# Tuning a nanobody against a helix-and-strand site

A glutamate on a short helix, right beside a proline, is the landmark of this binding site. The target is a Pseudomonadota sequence annotated as Photosystem I P700 chlorophyll a apoprotein A2, possibly a single domain, and the binder is a nanobody. All structures and binding effects here are computed by a model, not measured.

Target sequence: MLFGNNLDAINHDSRANLERIGRVLREAGLDRLRLEGHTDSYGEPDYNRELSVRRANAVAEVLISAGMRPENLEIRGLGMSKPVADNNTPDGRMENRRVAIIVPVE

Starting nanobody: QWQLVESGGGLVQAGGSLRLSCTASGFTVSLYGVGWYRQTAGNEREWVAFIQVDDYKYYADSVKGRFTISRDNAKNTVYLQMNSLKPEDTAVYYCAAKRRTSGGPYLYWGQGTPVTVSS

Folding the sequences together gives this model.
Amino acid sequence: MLFGNNLDAINHDSRANLERIGRVLREAGLDRLRLEGHTDSYGEPDYNRELSVRRANAVAEVLISAGMRPENLEIRGLGMSKPVADNNTPDGRMENRRVAIIVPVE
Amino acid sequence: QWQLVESGGGLVQAGGSLRLSCTASGFTVSLYGVGWYRQTAGNEREWVAFIQVDDYKYYADSVKGRFTISRDNAKNTVYLQMNSLKPEDTAVYYCAAKRRTSGGPYLYWGQGTPVTVSS
């Protein structure tokens, strides 16, 4: 799930897709998830950690509306600490502005 | 030892309001996610509202715009303000705190407070 620069809002197309993912996961019995929010490297570390938490919560809200229980969703904000792409390029920064949906192995 | 005590339930007419309280002892409530749940006889507990540690709030679709969850850290208490109540809101209301253990997340439940909404 990707976000715009300094944004924690989910657009209509992404919301619909995320609702579908939530239903599929729940129907498969995968209803316990960890949501990890991320930012690119632009801005202050403390601000980016808070933004990453807000991003993860925005994803959680959609999954809950699709039938998931909030107690089964673990929220983590990782700020800029775990990049997956090059922060020196616009495309790399776009890839880093994300929320990862993780199914924990028990 | 953790305790959660709900209060503020009662009988109210449709369209009315109630404020439920969930007071914690043995732990600091602001360090945990806390939710409100409700149950009618013969059914599973239904999630109603949830407040995260970061104060982010979630609501079930059936209560959005009518119910508000909040926290008062000085009183170690979580509230559920219920407005525009309907007969279908009749239930026993429980608060629960999300406790993490080595075996994963776990809800610690209060005893419940009954709410009856008459038509």
């Amino acid at each position: 799930m990707l976000f715009g620069n300094n944004l924690d809002a989910i657009n209509h197309d992404s919301r619909a897709n995320l609702e579908r993912i939530g239903r599929v996961l729940r129907e498969a019995g995968l209803d316990r998830l960890r949501l990890e929010g991320h930012t690119d490297s632009y801005g202050e570390p403390d601000y980016n950690r808070e933004l990453s938490v807000r991003r993860a919560n925005a994803v959680a809200e959609v999954l809950i509306s699709a039938g998931m229980r909030p107690e089964n969703l673990e929220i983590r904000g990782l700020g800029m600490s775990k990049p997956v792409a090059d922060n020196n390029t616009p495309d790399g920064r776009m890839e880093n502005r994300r929320v990862a949906i993780i199914v924990p192995v028990e | 030892q953790w305790q959660l005590v709900e209060s503020g339930g009662g009988l109210v007419q449709a369209g009315g309001s109630l404020r439920l309280s969930c007071t914690a002892s043995g732990f600091t409530v602001s360090l945990y996610g806390v939710g409100w749940y409700r149950q009618t006889a013969g059914n599973e507990r239904e999630w109603v509202a949830f407040i995260q540690v970061d104060d982010y709030k979630y609501y079930a679709d059936s209560v959005k715009g009518r119910f508000t969850i909040s926290r008062d850290n000085a009183k170690n208490t979580v509230y559920l303000q219920m407005n525009s109540l309907k007969p279908e809101d009749t239930a026993v209301y429980y608060c629960a705190a999300k406790r993490r253990t080595s075996g994963g997340p776990y809800l610690y439940w209060g005893q419940g407070t009954p709410v009856t909404v008459s038509s």

Numbering is sequential along each chain, without an antibody scheme. At the start, the binder's Y37, F50, K98 and L107 surround that glutamate, target E71. Binder W47 lies against target I64 and P70, while binder D54, Y56 and Y58 meet the helix carrying target N57. Each variant is made from the running best and compared with it.

1. Q: What does Q to N at position 52, in CDR2, do? A: Predicted affinity increases greatly, and this variant becomes the running best. Binder Q52 only grazes target N57, L73 and I75, whereas N52 hydrogen bonds to N57, which loses its bond to binder D54. Binder W47 also reaches target R69. The shorter amide probably fits this space more easily.

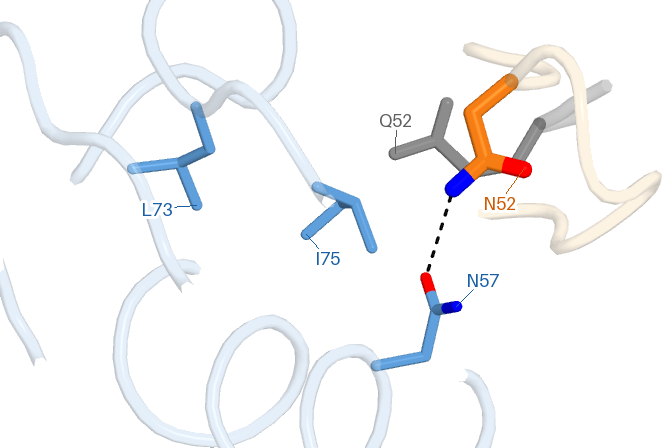
Q to N at position 52, with the old side chain gray, the new one orange, and target N57, L73 and I75 blue. In every panel, a dashed line is a polar contact in that particular model; some don't hold up in repeat predictions, and the text doesn't count them.

2. Q: How does Y to L at position 58, in CDR2, fare? A: The calculation strongly disfavors it. Binder Y58 hydrogen bonds to target N57 and rests against E61 and I64; with leucine, the model cannot place the nanobody reliably. Leucine lacks both the ring and the hydroxyl, so either loss could matter.

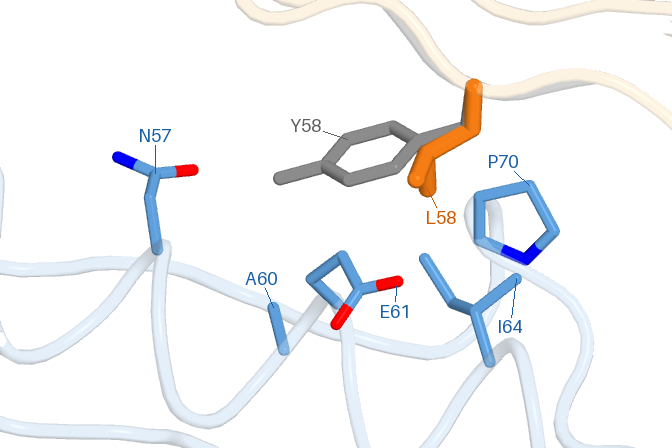
Y to L at position 58, overlaid on the earlier pose, with target N57, E61 and I64.

3. Q: What about Y to F at position 56 with Y to T at position 106? A: The pair is superior by the score, and both mutations carry forward. In CDR2, F56 keeps the tyrosine's contact with target N57 and adds target R54. Position 106, in CDR3, makes no lasting contact either way. The extra packing may help, but neither mutation is tested alone.

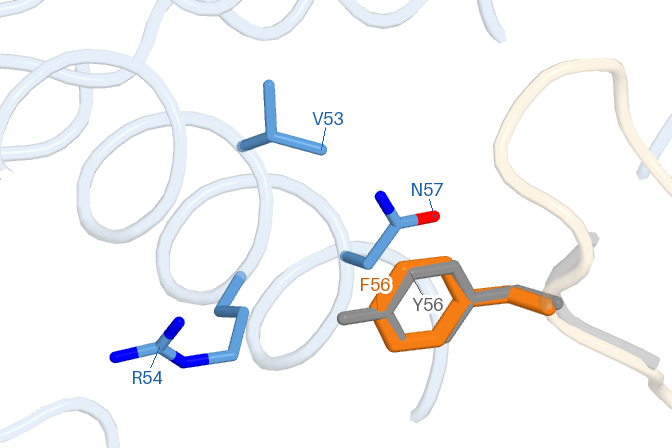
Y to F at position 56, with target V53, R54 and N57.

4. Q: What follows from N to Q at position 52 plus K to A at position 98, in CDR3? A: Predicted affinity decreases sharply. Binder Q52 bonds to the backbone of target L73 instead of to N57. Alanine gives up the lysine's hydrogen bonds to the target backbone at E71 and L73, and hardly reaches E71. Undoing the first variant plausibly costs something, though this pair cannot apportion the loss.

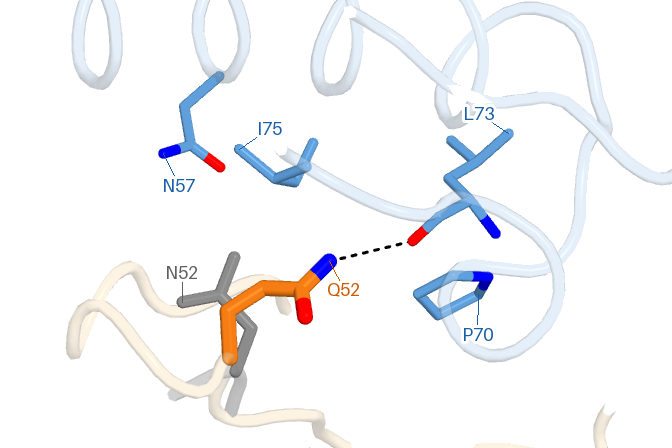
N to Q at position 52, with target N57, P70, L73 and I75.

5. Q: How does the model rate F to N at position 50 with G to Y at position 104? A: It finds the variant far less likely to bind. F50, in CDR2, normally covers target P70 and E71, while G104, in CDR3, has no stable partner. The variant has no dependable binding geometry. Aromatic rings stack well on proline, so losing F50 is the likelier cause, though unproven.

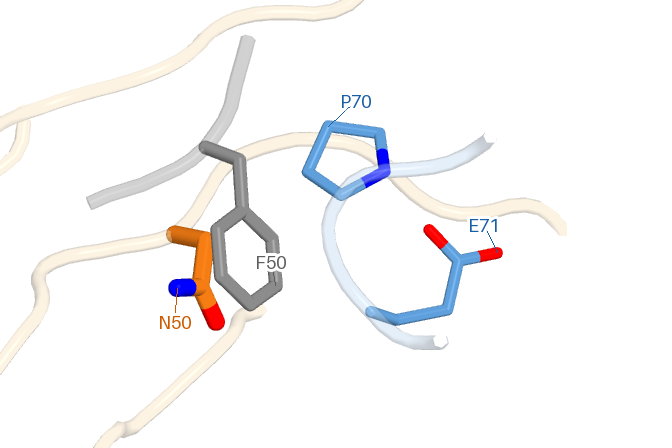
F to N at position 50, with target P70 and E71.

6. Q: What comes of Y to N at position 32 with D to L at position 54? A: Predicted affinity increases, making this the running best. Binder position 32, in CDR1, has no consistent contact before or after. In CDR2, D54 lies against target V53, whereas L54 meets target I75, a sensible hydrophobic match. Binder F56 shifts from target R54 to V53, and binder Y58 gains target P70. Hydrogen bonds from binder N52 to target N57 and binder K98 to target L73 disappear. Better packing may outweigh them, but credit belongs to the pair.

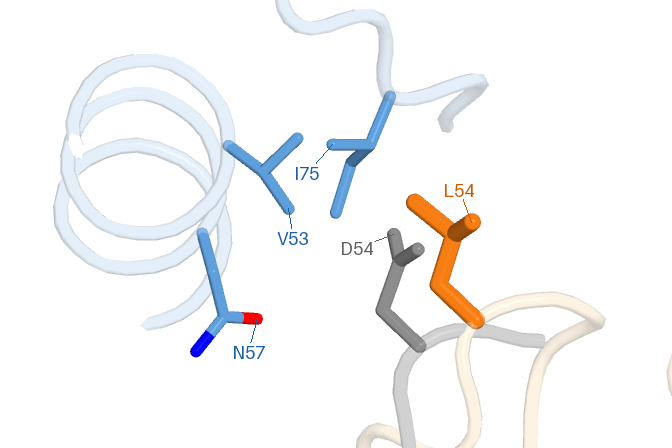
D to L at position 54, with target V53, N57 and I75.

7. Q: What happens with T to V at position 106 and L to I at position 107, both in CDR3? A: The result is far inferior by the score. Binder L107's packing against target E71 vanishes, as does T106's faint contact with target R32. Binder Y37 stops packing against E71, and binder K98 moves its hydrogen bond to target N72. Isoleucine branches nearer the backbone and may fit poorly, though its effect is not isolated.

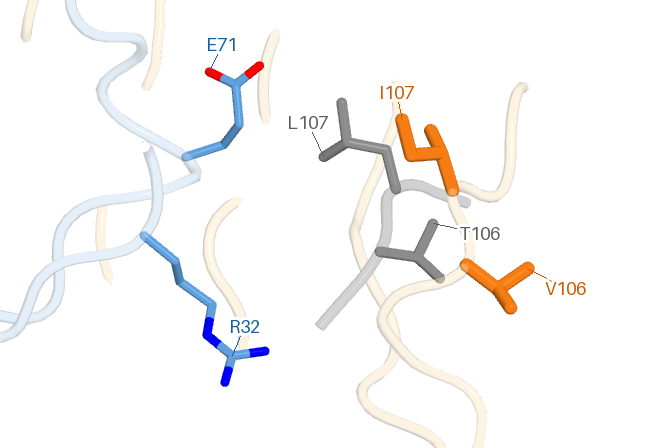
L to I at position 107 and T to V at position 106, with target R32 and E71.

8. Q: And F to T at position 56 with Y to M at position 58? A: The calculation heavily disfavors this pair. Binder F56 had covered target V53 and N57, and binder Y58 had spanned target N57, E61, I64 and P70. No trustworthy complex emerges, perhaps because neither replacement offers a broad, flat face to the helix.

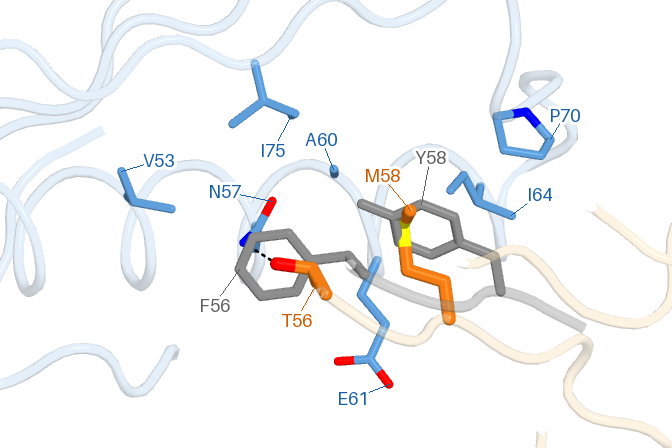
Y to M at position 58 and F to T at position 56, with target V53, N57, E61 and I64.

9. Q: Where does N to L at position 52 with K to A at position 98 land? A: Far below the running best in predicted affinity. Beforehand, binder N52 just brushes target I75, and binder K98 bonds to the backbone of target E71. Afterward, the arrangement is too uncertain to read contacts from. Leucine may be too bulky at 52, but either mutation could contribute.

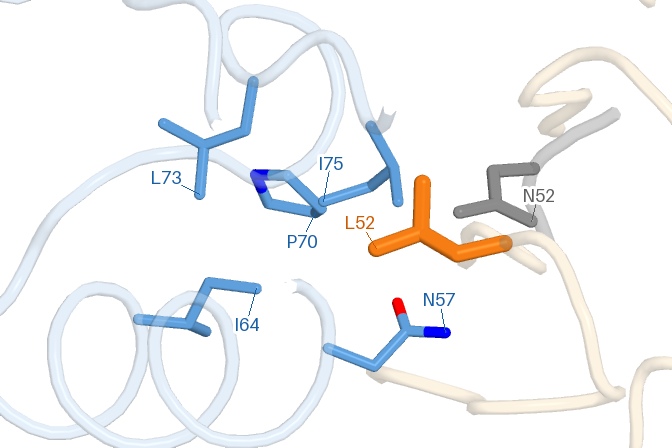
N to L at position 52, with target N57, L73 and I75.

10. Q: What is the effect of F to E at position 50 alone? A: By the model, binding becomes much less likely. The ring over target P70 and E71 is gone, and the nanobody finds no convincing placement. Glutamate may repel E71, but lost aromatic packing would explain both this variant and the earlier asparagine one.

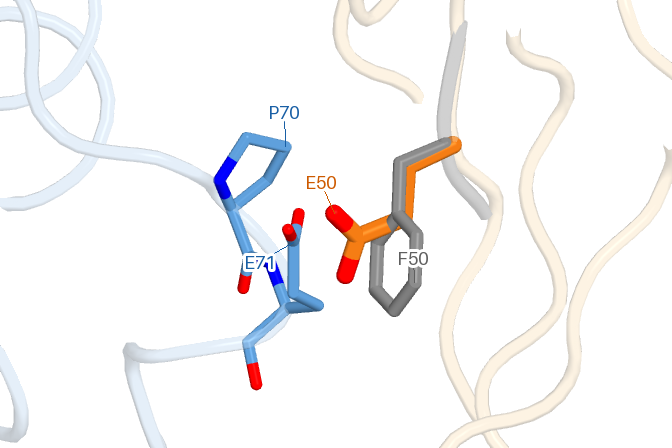
F to E at position 50, overlaid on the earlier pose, with target P70 and E71.

11. Q: How about F to Y at position 56 with Y to S at position 58? A: Predicted affinity decreases steeply, and the model settles on no clear complex. Serine seems too small to replace binder Y58 across target N57, E61, I64 and P70. Earlier designs accommodate tyrosine at 56, so suspicion falls mainly on position 58.

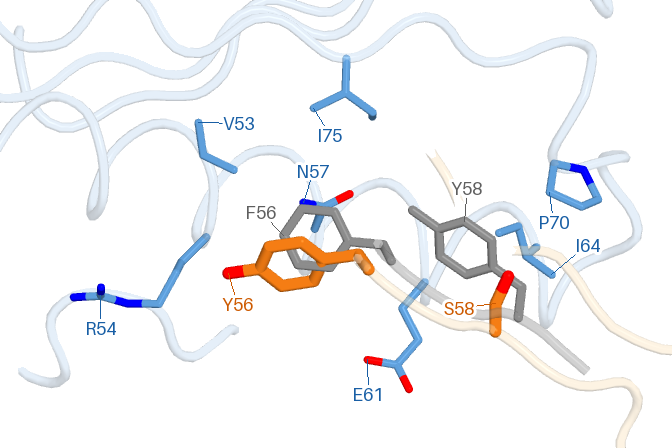
Y to S at position 58 and F to Y at position 56, with target V53, N57, E61 and I64.

12. Q: What does N to F at position 52 bring? A: A variant that is markedly inferior by the score. Where asparagine skims target I75, the ring presses against both P70 and I75. Its neighbors rearrange, however: binder L54, F56 and Y58 lose target I75, V53 and P70, respectively, while picking up other contacts. A large residue here seems to crowd the rest of CDR2.

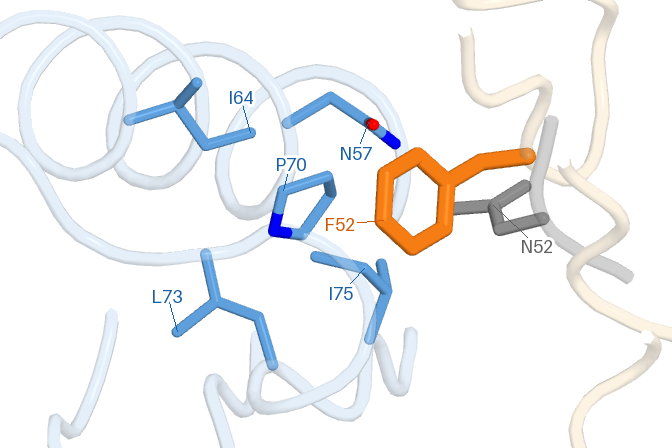
N to F at position 52, with target N57, P70 and I75.

13. Q: How do P to D at position 105 and L to H at position 107 perform? A: Predicted affinity is essentially unchanged, so the running best stays. In CDR3, P105 lies against target R32 and bonds to it through the backbone. D105 forms a salt bridge with R32 but sits near the like-charged target D31. Binder H107 scarcely meets target E71, while binder K98 gains bonds to target D31 and N72. Gains and losses may cancel.

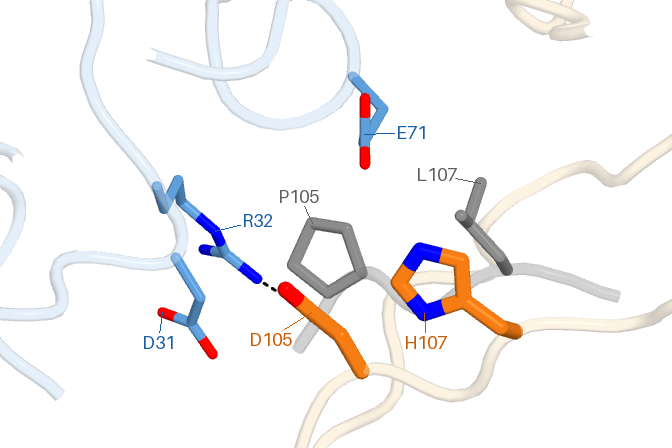
P to D at position 105 and L to H at position 107, with target D31, R32 and E71.

14. Q: What does the calculation make of T to D at position 106? A: It has no real preference, and the mutation is not kept. Both side chains only graze target R32, so the added charge apparently finds no useful partner.

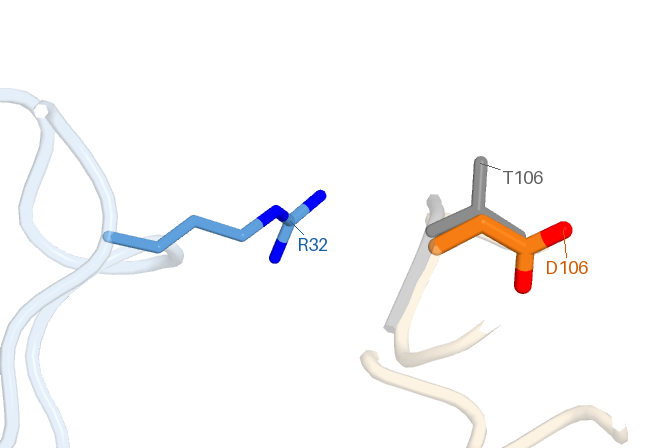
T to D at position 106, with target R32.

15. Q: What about P to V at position 105 with T to R at position 106? A: The variant is about level by the score and is set aside. Binder V105 keeps only a trace of proline's contact with target R32, and binder R106 has no regular partner. That contact appears to contribute little.

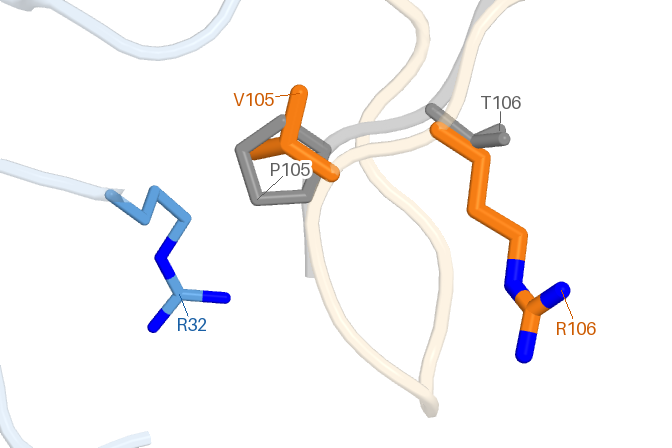
P to V at position 105 and T to R at position 106, with target R32.

16. Q: What results from N to D at position 32 with K to F at position 98? A: Predicted affinity decreases. Binder position 32 still makes no stable contact. Binder F98 lies against target E71 without lysine's hydrogen bond, and binder Y37 and L107 lose their packing there, although binder R100 gains packing with target E74. The ring may displace its neighbors, but an effect of D32 cannot be excluded.

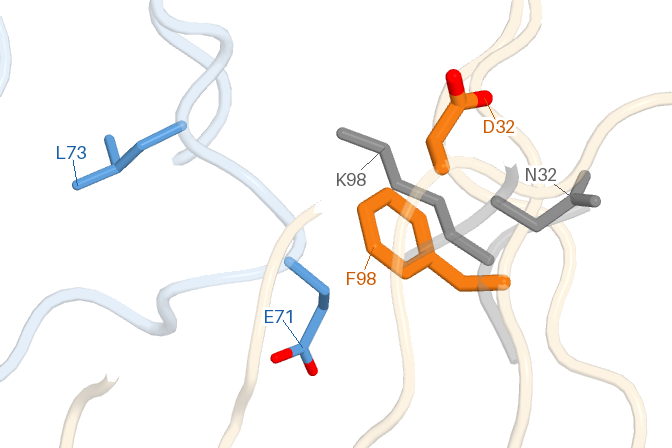
K to F at position 98 and N to D at position 32, with target E71 and L73.

17. Q: What does K to A at position 98 do alone? A: The variant is about as likely to bind, by the model, and the running best stands. The bond to target E71's backbone goes, along with binder Y37's packing there, while binder G103 gains a backbone bond to target R32. Lysine thus looks dispensable. That points to position 52 in variant 9 and, less directly, in variant 4, which has a different parent.

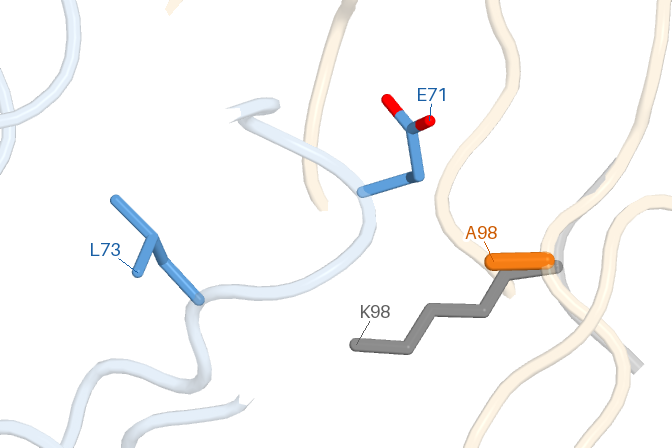
K to A at position 98, with target E71 and L73.

The best design overall is variant 6, with a confidently modelled interface and far higher predicted affinity than the start. It carries Y to N at position 32, Q to N at position 52, D to L at position 54, Y to F at position 56 and Y to T at position 106.

Final sequence: QWQLVESGGGLVQAGGSLRLSCTASGFTVSLNGVGWYRQTAGNEREWVAFINVLDFKYYADSVKGRFTISRDNAKNTVYLQMNSLKPEDTAVYYCAAKRRTSGGPTLYWGQGTPVTVSS

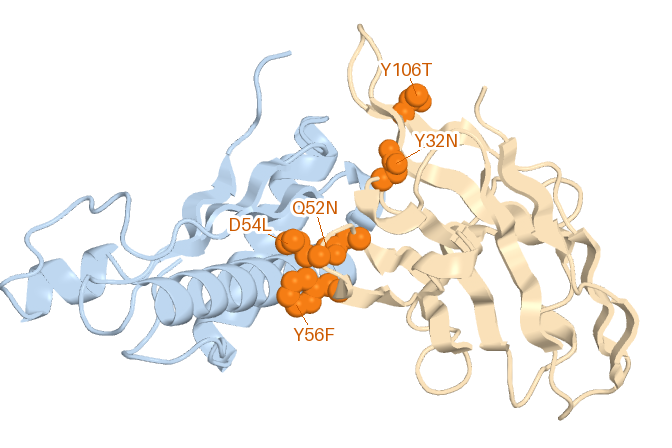
The final complex, with the target pale blue, the binder pale orange and side chains that differ from the start as orange spheres.

What does this target want from a binder? The predictions favor aromatic anchors: F50 over target P70 and E71, and Y58 along the helix, hydrogen bonded to target N57. They favor a compact asparagine at binder position 52 and, on evidence from paired mutations, hydrophobic L54 and F56 against target I75 and V53. Framework residues Y37 and W47 also line the interface, but are never varied.

CDR3 is more permissive in the model, tolerating alanine at 98 and several replacements at 105 and 106, while leucine remains the safest choice at 107. The predictions argue against replacing the rings at 50 and 58 or enlarging 52 and, more tentatively, against phenylalanine at 98 or isoleucine at 107.